The target is an XRE family transcriptional regulator from Coriobacteriia, possibly a single domain of it. Its site spans helices and loops, mixing acidic side chains and accessible backbone with hydrophobic and basic residues.

Target sequence: MRSMRSRVPEKSELAAQLKRYRYDAGLKGDEAGAVIGKKATTVYKYEAGTLWVSPGDLRALLNEYGVNMVTAFTEVGDPRAGGRKKDESALRWRKMRAYYDMMGPAKQRTLLDVARAMAEDF

Starting nanobody (VHH) sequence: ELQLVESGGGLVQAGGSLTVSCAASGFTIGNPALHWSRQAPGKERELVATIRGARFIDYADTVKGRFTISRDNAKNTLYLQMNSLKPEDTAMYYCARILFYEGGYQYWGQGTQVTVSG

Here is the predicted structure of the unmutated complex.
């Protein structure tokens, strides 16, 4: 019998979604803090799961991020929600590709040579 | 896949007004960080306006007071209202998503041409 609370989000799961919503909205911690009348460190504690987000602060943050409460809880409880957006590796690859596309051919070749050397040494 | 499609460009006289739109499709919900940029022939691409979250809006000094960025989440549409247009505002206007998380952003679509005569 599985006693896991898979349908009730853990504190760390909600916290991770708050951070992703803030990043997607492009807000710094102090900007999000200003929305709720608190310091950036409070926002970071909410996102780390070391401080339980109050219902009022949660509502204000989600409203600023453009995410209603129902959607937020649906995404936390759905393992497929934000999956394409949760993958830090995929995000790093898109950033790498953007830099690559901005380079001329010679620099692109150099980047590939460095990447190959790093991959082969590890 | 997220797509952003610009529209509403055209020819307008100096001193006139024009609104360009950016329709999003296949995107995630929320207030993603978005921006308008422009590129005139022979010039570097210039960031024009950004919107982050619900209320964090920034403008390039060259358009401040004349341009207004906004979004309508019900229509998944970003707008740029351009007033008091000048010939130097002539450019291809692009909307794009800002990927603030890694300090980068992505561009989509072909843009929409705004031409200011006079």

Numbering is sequential along each chain rather than by antibody convention. The binder's three variable loops, CDR1 to CDR3, initially meet the target around Tyr23 to Val35 and Glu64 to Gly66. All structures and binding outcomes are computed, not measured. Each variant is built on and compared with the template, the best design so far.

## Variant 1

Changing binder Asn31 to Tyr, Gly53 to Met and Tyr101 to Trp is predicted to weaken binding greatly. In the template, Asn31 and Gly53 form backbone hydrogen bonds with target Tyr65 and Ala25, respectively, while Tyr101 rests against target Tyr23. The variant has no reliable pose, perhaps because larger side chains hold the backbones apart.

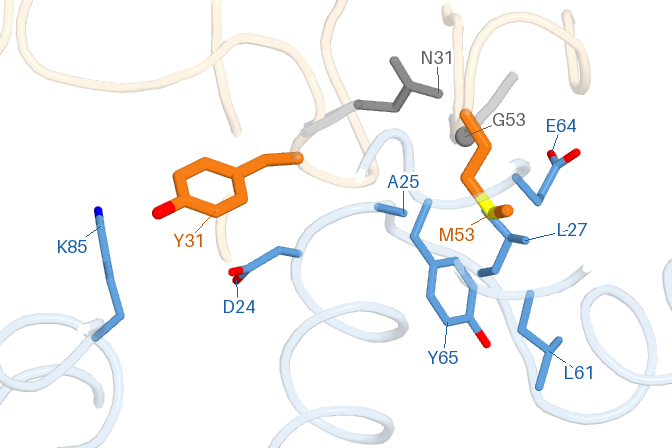
Asn31 to Tyr and Gly53 to Met are overlaid on the template pose near target Ala25 and Tyr65, with old side chains gray, new ones orange and target residues blue. Here and below, any dashes link polar atoms that lie close in one sampled model; the text counts only contacts that most of the models share.

## Variant 2

With binder Ala54 to Ser, Arg55 to Gly and Phe100 to Met, predicted affinity falls sharply. Ala54 and Arg55 originally engage target Glu64, and Phe100 covers target Gly26. Glycine cannot retain the Arg55 salt bridge, which may help explain why no dependable complex emerges.

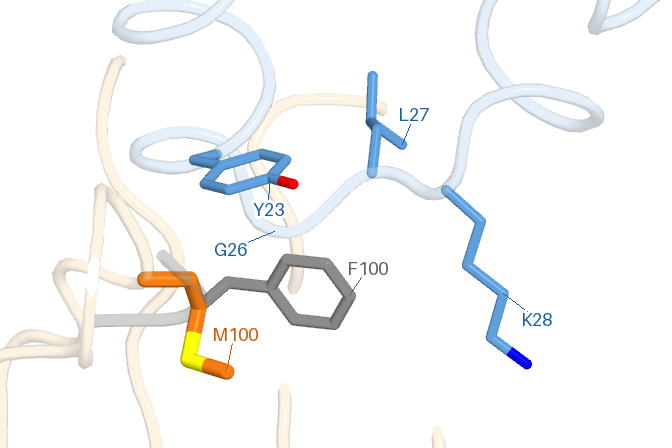
Phe100 to Met is shown beside target Tyr23 and Gly26.

## Variant 3

Binder Arg52 to Ser with Phe56 to Tyr is computed to be highly unfavorable. Arg52 normally pairs with target Glu31 and hydrogen-bonds to the Gly26 backbone, while Phe56 lies against target Leu27, Glu31, Val35 and Glu64. The new pose is uncertain, but serine lacks arginine's charge and reach, and tyrosine's hydroxyl may be costly to bury.

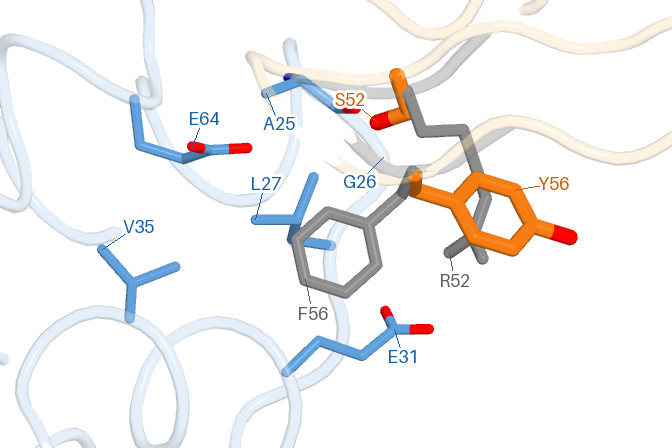
Arg52 to Ser and Phe56 to Tyr are overlaid near target Leu27 and Glu31.

## Variant 4

After binder Ile29 to Trp, Pro32 to Glu and Arg52 to His, predicted binding is much weaker. Ile29 and Pro32 only graze the target in the template, and the variant cannot be placed reliably. Histidine probably loses the salt bridge to target Glu31, and the new glutamate may repel target Asp24.

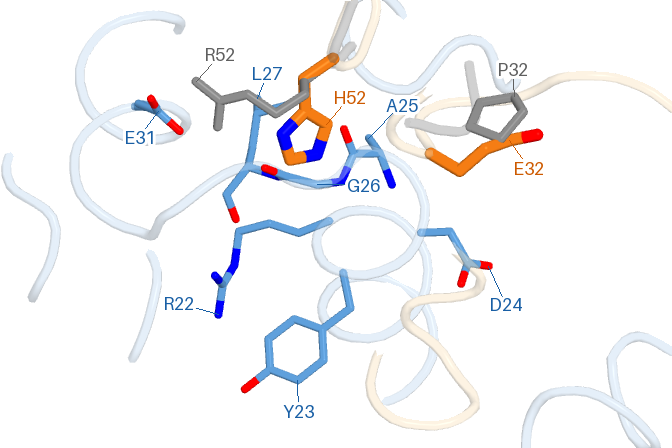
Arg52 to His and Pro32 to Glu are overlaid near target Asp24 and Glu31.

## Variant 5

Changing binder Asn31 to Ser, Ala33 to His and Ala54 to Arg is predicted to weaken binding. The original residues bond backbone to backbone with target Tyr65, Asp24 and Glu64, respectively. Histidine might crowd the approach to Asp24, although no trustworthy pose confirms this.

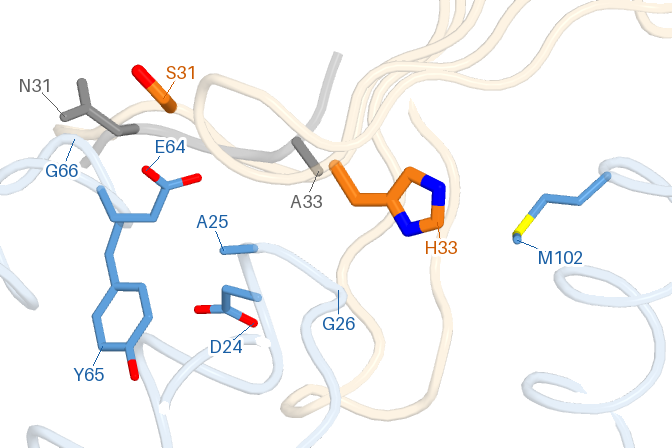
Asn31 to Ser and Ala33 to His appear with target Asp24 and Tyr65.

## Variant 6

With binder Ile29 to Asn, Arg52 to Tyr and Glu102 to Phe, predicted binding is far weaker. Ile29 and Glu102 are peripheral in the template. Losing the Arg52 charge opposite target Glu31 is therefore a plausible cause, though the new contacts are unresolved.

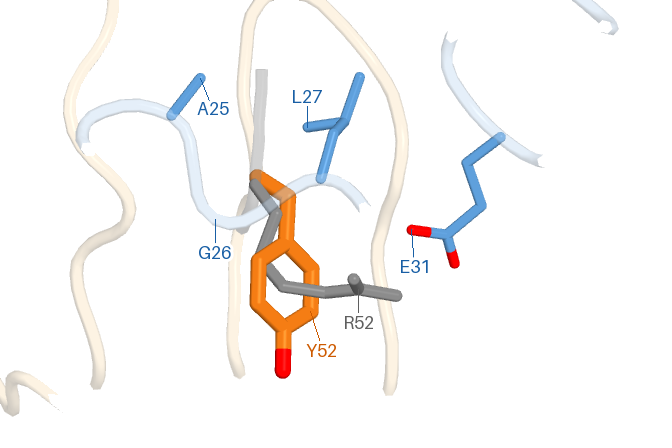
Arg52 to Tyr is overlaid near target Gly26 and Glu31.

## Variant 7

Together, binder Arg55 to Glu, Arg97 to Tyr and Phe100 to Gln are computed to be strongly unfavorable. The arginines form salt bridges with target Glu64 and Asp24, respectively, which neither replacement can supply. No clear pose results, and Glu55 may actively repel target Glu64.

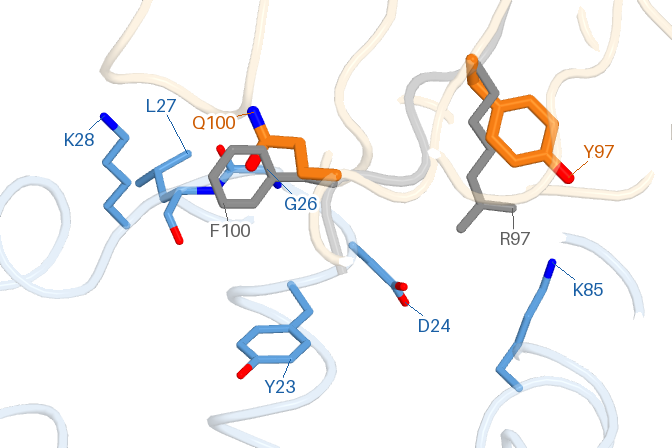
Phe100 to Gln and Arg97 to Tyr are overlaid near target Asp24 and Gly26.

## Variant 8

On changing binder Ile29 to Val, Ala33 to Leu and Gln106 to Asp, predicted affinity falls steeply. Of these residues, only Ala33 is firmly engaged in the template. Leucine may obstruct its backbone bond to target Asp24, but the variant's placement is uncertain.

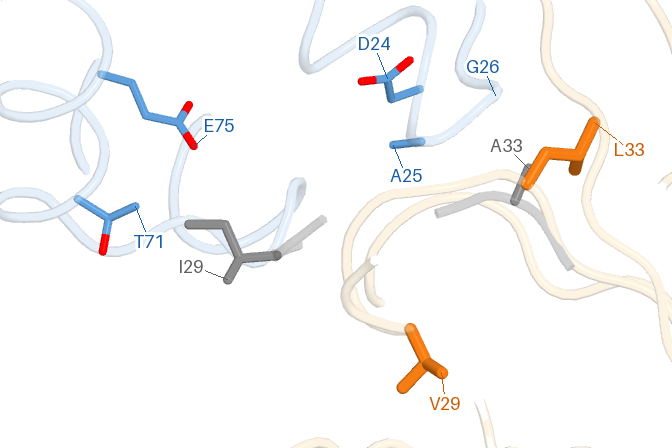
Ala33 to Leu and Ile29 to Val are overlaid near target Asp24 and Thr71.

## Variant 9

Binder Pro32 to Arg, Ala54 to Asn and Glu102 to Leu are jointly predicted to weaken binding. Ala54 sits against target Glu64, whereas Pro32 and Glu102 make only glancing contact. Without a reliable new pose, the contacts do not explain the loss.

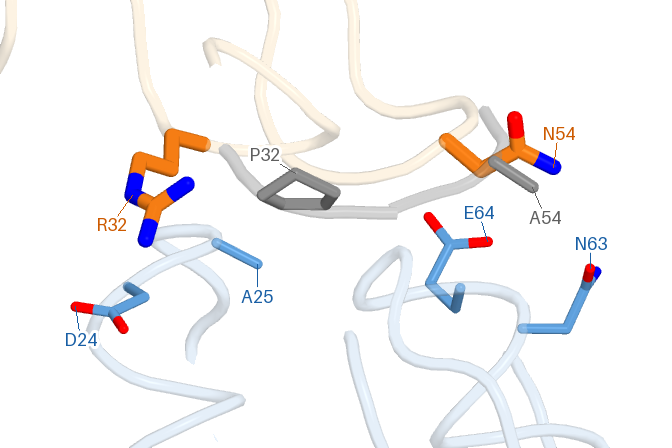
Ala54 to Asn and Pro32 to Arg appear with target Asp24 and Glu64.

## Variant 10

For binder Arg52 to Glu, Arg55 to Lys and Phe100 to Val, predicted binding is much weaker. No convincing interface is modeled. Lysine preserves the positive charge facing target Glu64, but Glu52 likely turns attraction to target Glu31 into repulsion.

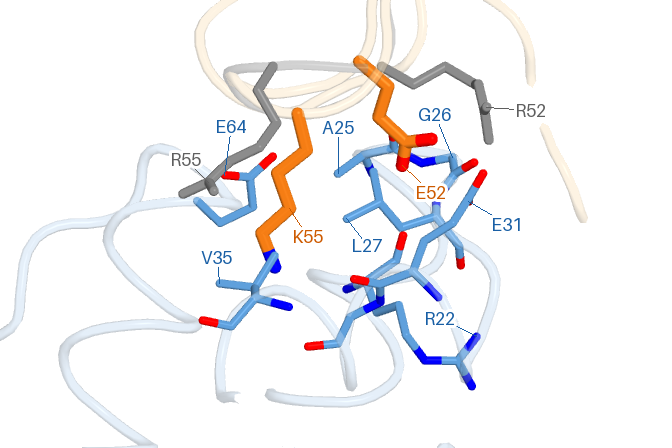
Arg52 to Glu and Arg55 to Lys are overlaid near target Glu31 and Glu64.

## Variant 11

The combination of binder Arg55 to His, Phe56 to Lys and Tyr101 to Val is computed to be unfavorable. It removes the rings lying against target Leu27 and Tyr23, and probably the salt bridge to target Glu64. The pose is ill defined, and any of these losses could contribute.

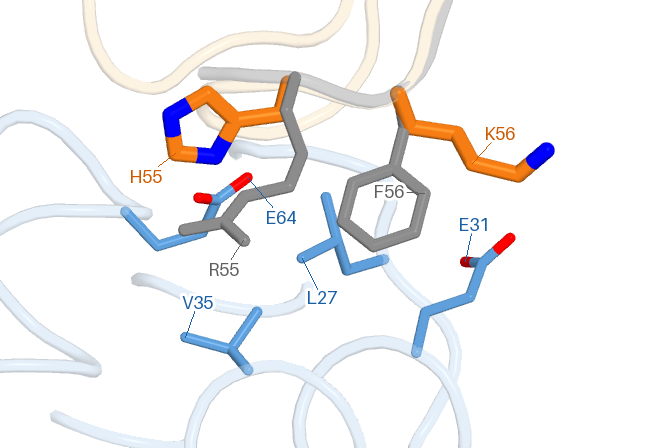
Phe56 to Lys and Arg55 to His are overlaid near target Leu27 and Glu64.

## Variant 12

With binder Asn31 to Ser, Pro32 to Phe and Tyr101 to Phe, predicted affinity rises, and this variant replaces the starting design as template. Ser31 hydrogen-bonds to the target Gly66 backbone, where Asn31 bonded to Tyr65. Phe32 presses against target Asp24, which proline only brushed, while binder Phe56 loses touch with target Val35. Phe101 still meets target Tyr23, suggesting that the hydroxyl is dispensable and the gain may arise in CDR1.

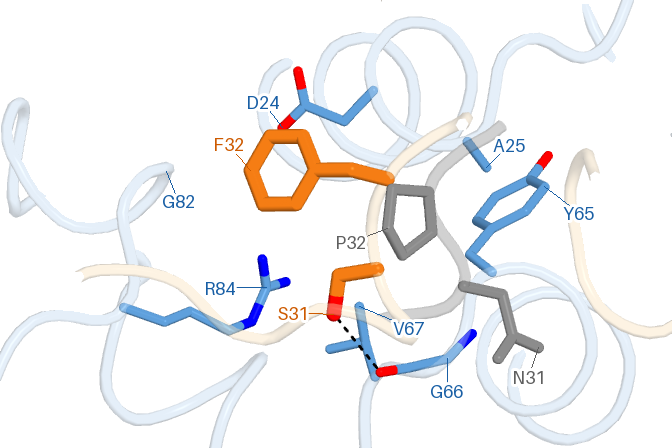
Asn31 to Ser and Pro32 to Phe appear with target Asp24 and Gly66.

## Variant 13

Changing binder Thr28 to Trp and Phe32 to Lys is predicted to weaken binding. Thr28 has no lasting contact, whereas Phe32 leans on target Asp24. Despite its complementary charge, lysine may replace the ring's broad surface poorly, though the new geometry is unclear.

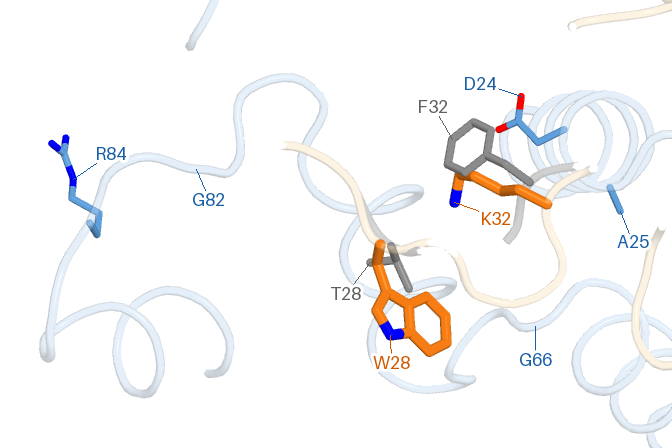
Phe32 to Lys and Thr28 to Trp appear with target Asp24 and Arg84.

## Variant 14

Binder Ala33 to Tyr with Gly53 to Ile is computed to be very unfavorable. Both small residues bring their backbones within bonding distance of target Asp24 and Ala25. Bulky replacements plausibly block that approach, consistent with the absence of a settled pose.

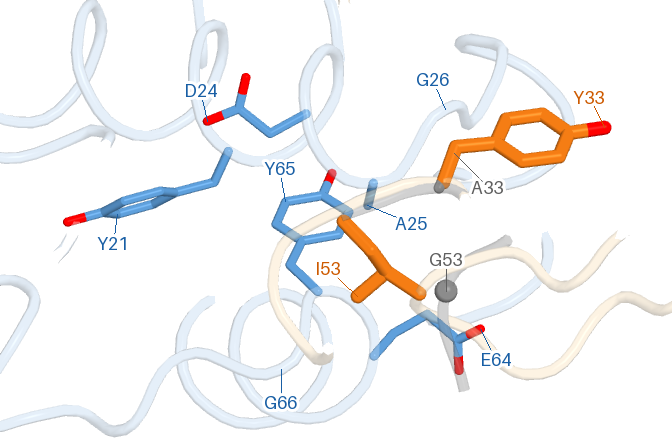
Gly53 to Ile and Ala33 to Tyr are overlaid near target Asp24 and Ala25.

## Variant 15

After binder Gly26 to His, Ser31 to Trp and Gly53 to Lys, predicted affinity falls sharply. Binder Gly26 has no regular partner, but Ser31 and Gly53 bond to the target backbone at Gly66 and Ala25. Crowding is again a reasonable inference, with no dependable pose to check it.

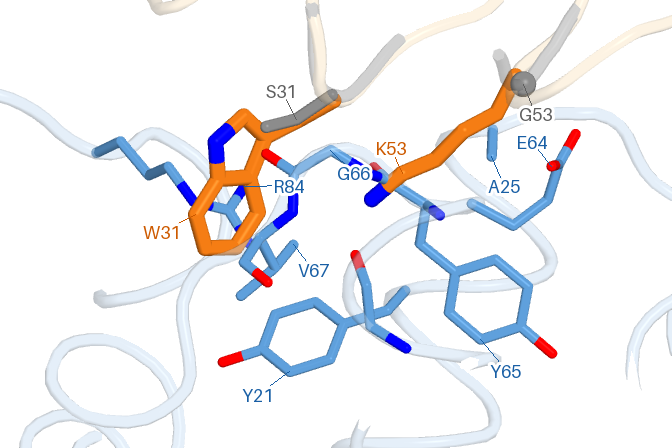
Ser31 to Trp and Gly53 to Lys are overlaid near target Ala25 and Gly66.

## Variant 16

Binder Ala54 to Arg, Phe100 to Pro and Tyr107 to Phe are together predicted to strengthen binding, and all enter the template. Arg54 keeps alanine's bonds to target Glu64 and adds packing and a hydrogen bond with target Asn63. Phe100 has no consistent contact in the preceding template, whereas Pro100 settles against target Tyr23 and Asp24, possibly also stiffening CDR3. Position 107 stays unengaged. Ser31 and Arg54 also occur in variant 5, casting suspicion on His33 there.

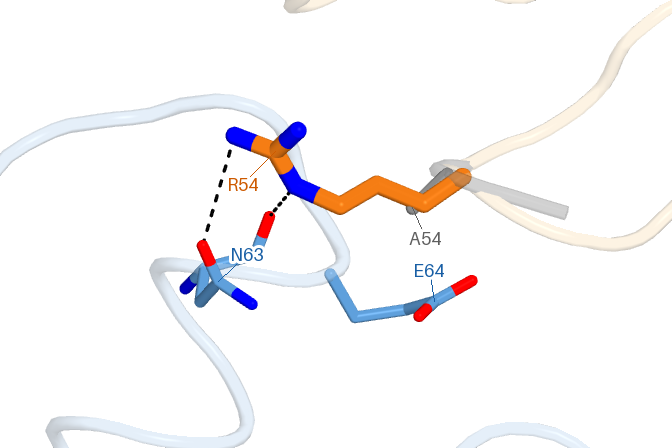
Ala54 to Arg appears beside target Asn63 and Glu64, with the old binder overlaid on the new pose.

## Variant 17

With binder Leu34 to Met and Arg54 to Leu, predicted binding is stronger, and both changes are carried forward. Leu54 still lies against target Asn63 and Glu64, but loses the Asn63 hydrogen bond and the backbone pairing with Glu64. Position 34 has no steady target partner before or after.

Elsewhere, binder Glu102 gains a salt bridge to target Arg20, and the backbones of binder Tyr105 and Gln106 bond to target Tyr99 and Lys95. The benefit may thus be indirect, through a repositioning of CDR3.

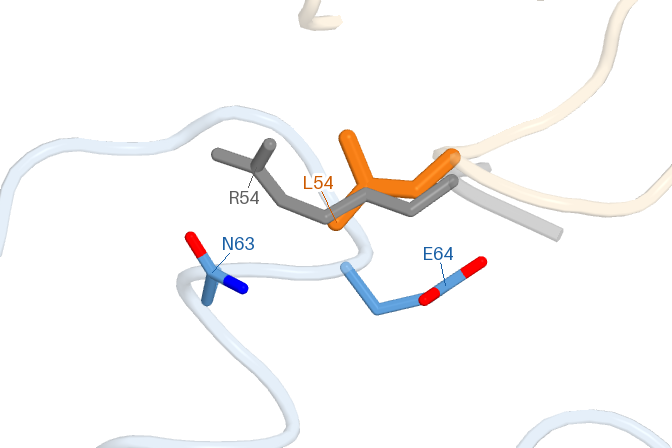
Arg54 to Leu is shown beside target Asn63 and Glu64.

## Variant 18

Changing binder Phe32 to Ala and Phe107 to Tyr is predicted to weaken binding greatly. Phe32 covers target Asp24, and Phe107 now rests on target Arg94. The variant has no reliable pose. Because earlier templates tolerate Tyr107, losing the Phe32 ring seems the likelier cause, although neither change is isolated.

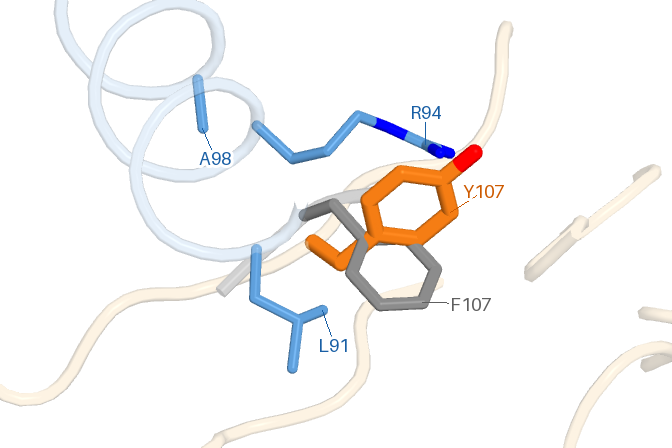
Phe107 to Tyr is overlaid near target Leu91, Arg94 and Ala98.

## Final design

Variant 17 is the best design overall: ELQLVESGGGLVQAGGSLTVSCAASGFTIGSFAMHWSRQAPGKERELVATIRGLRFIDYADTVKGRFTISRDNAKNTLYLQMNSLKPEDTAMYYCARILPFEGGYQFWGQGTQVTVSG

It differs from the start by Asn31 to Ser, Pro32 to Phe, Leu34 to Met, Ala54 to Leu, Phe100 to Pro, Tyr101 to Phe and Tyr107 to Phe. Its predicted binding is far stronger, with moderate confidence in the modeled interface.

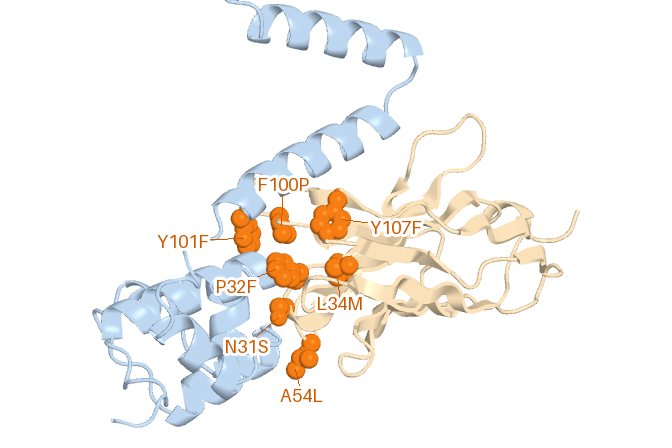
The final complex shows the target in pale blue, the binder in pale orange and the changed side chains as orange spheres.

## What the predictions favor

The predictions favor positive charge facing the target's acidic residues, especially binder Arg52 opposite Glu31 and binder Arg55 opposite Glu64. They also favor phenylalanine at binder position 32 against target Asp24, at 56 against Leu27 and Val35, and at 101 against Tyr23. Small residues suit binder positions 31, 33 and 53, near the target backbone, whereas position 54 accommodates leucine or arginine alongside target Asn63 and Glu64.

In the best model, binder Pro100 lies on target Gly26 and binder Glu102 pairs with target Arg20. Binder Tyr105, Phe107 and framework Trp108 add aromatic packing along the target helix from Arg94 to Met102, supported by CDR3 backbone hydrogen bonds.

The predictions disfavor bulk at binder positions 31, 33 and 53, replacement of the arginines at 52 and 55, and loss of the Phe32 ring. Because every variant combines changes, these positional preferences remain inferences.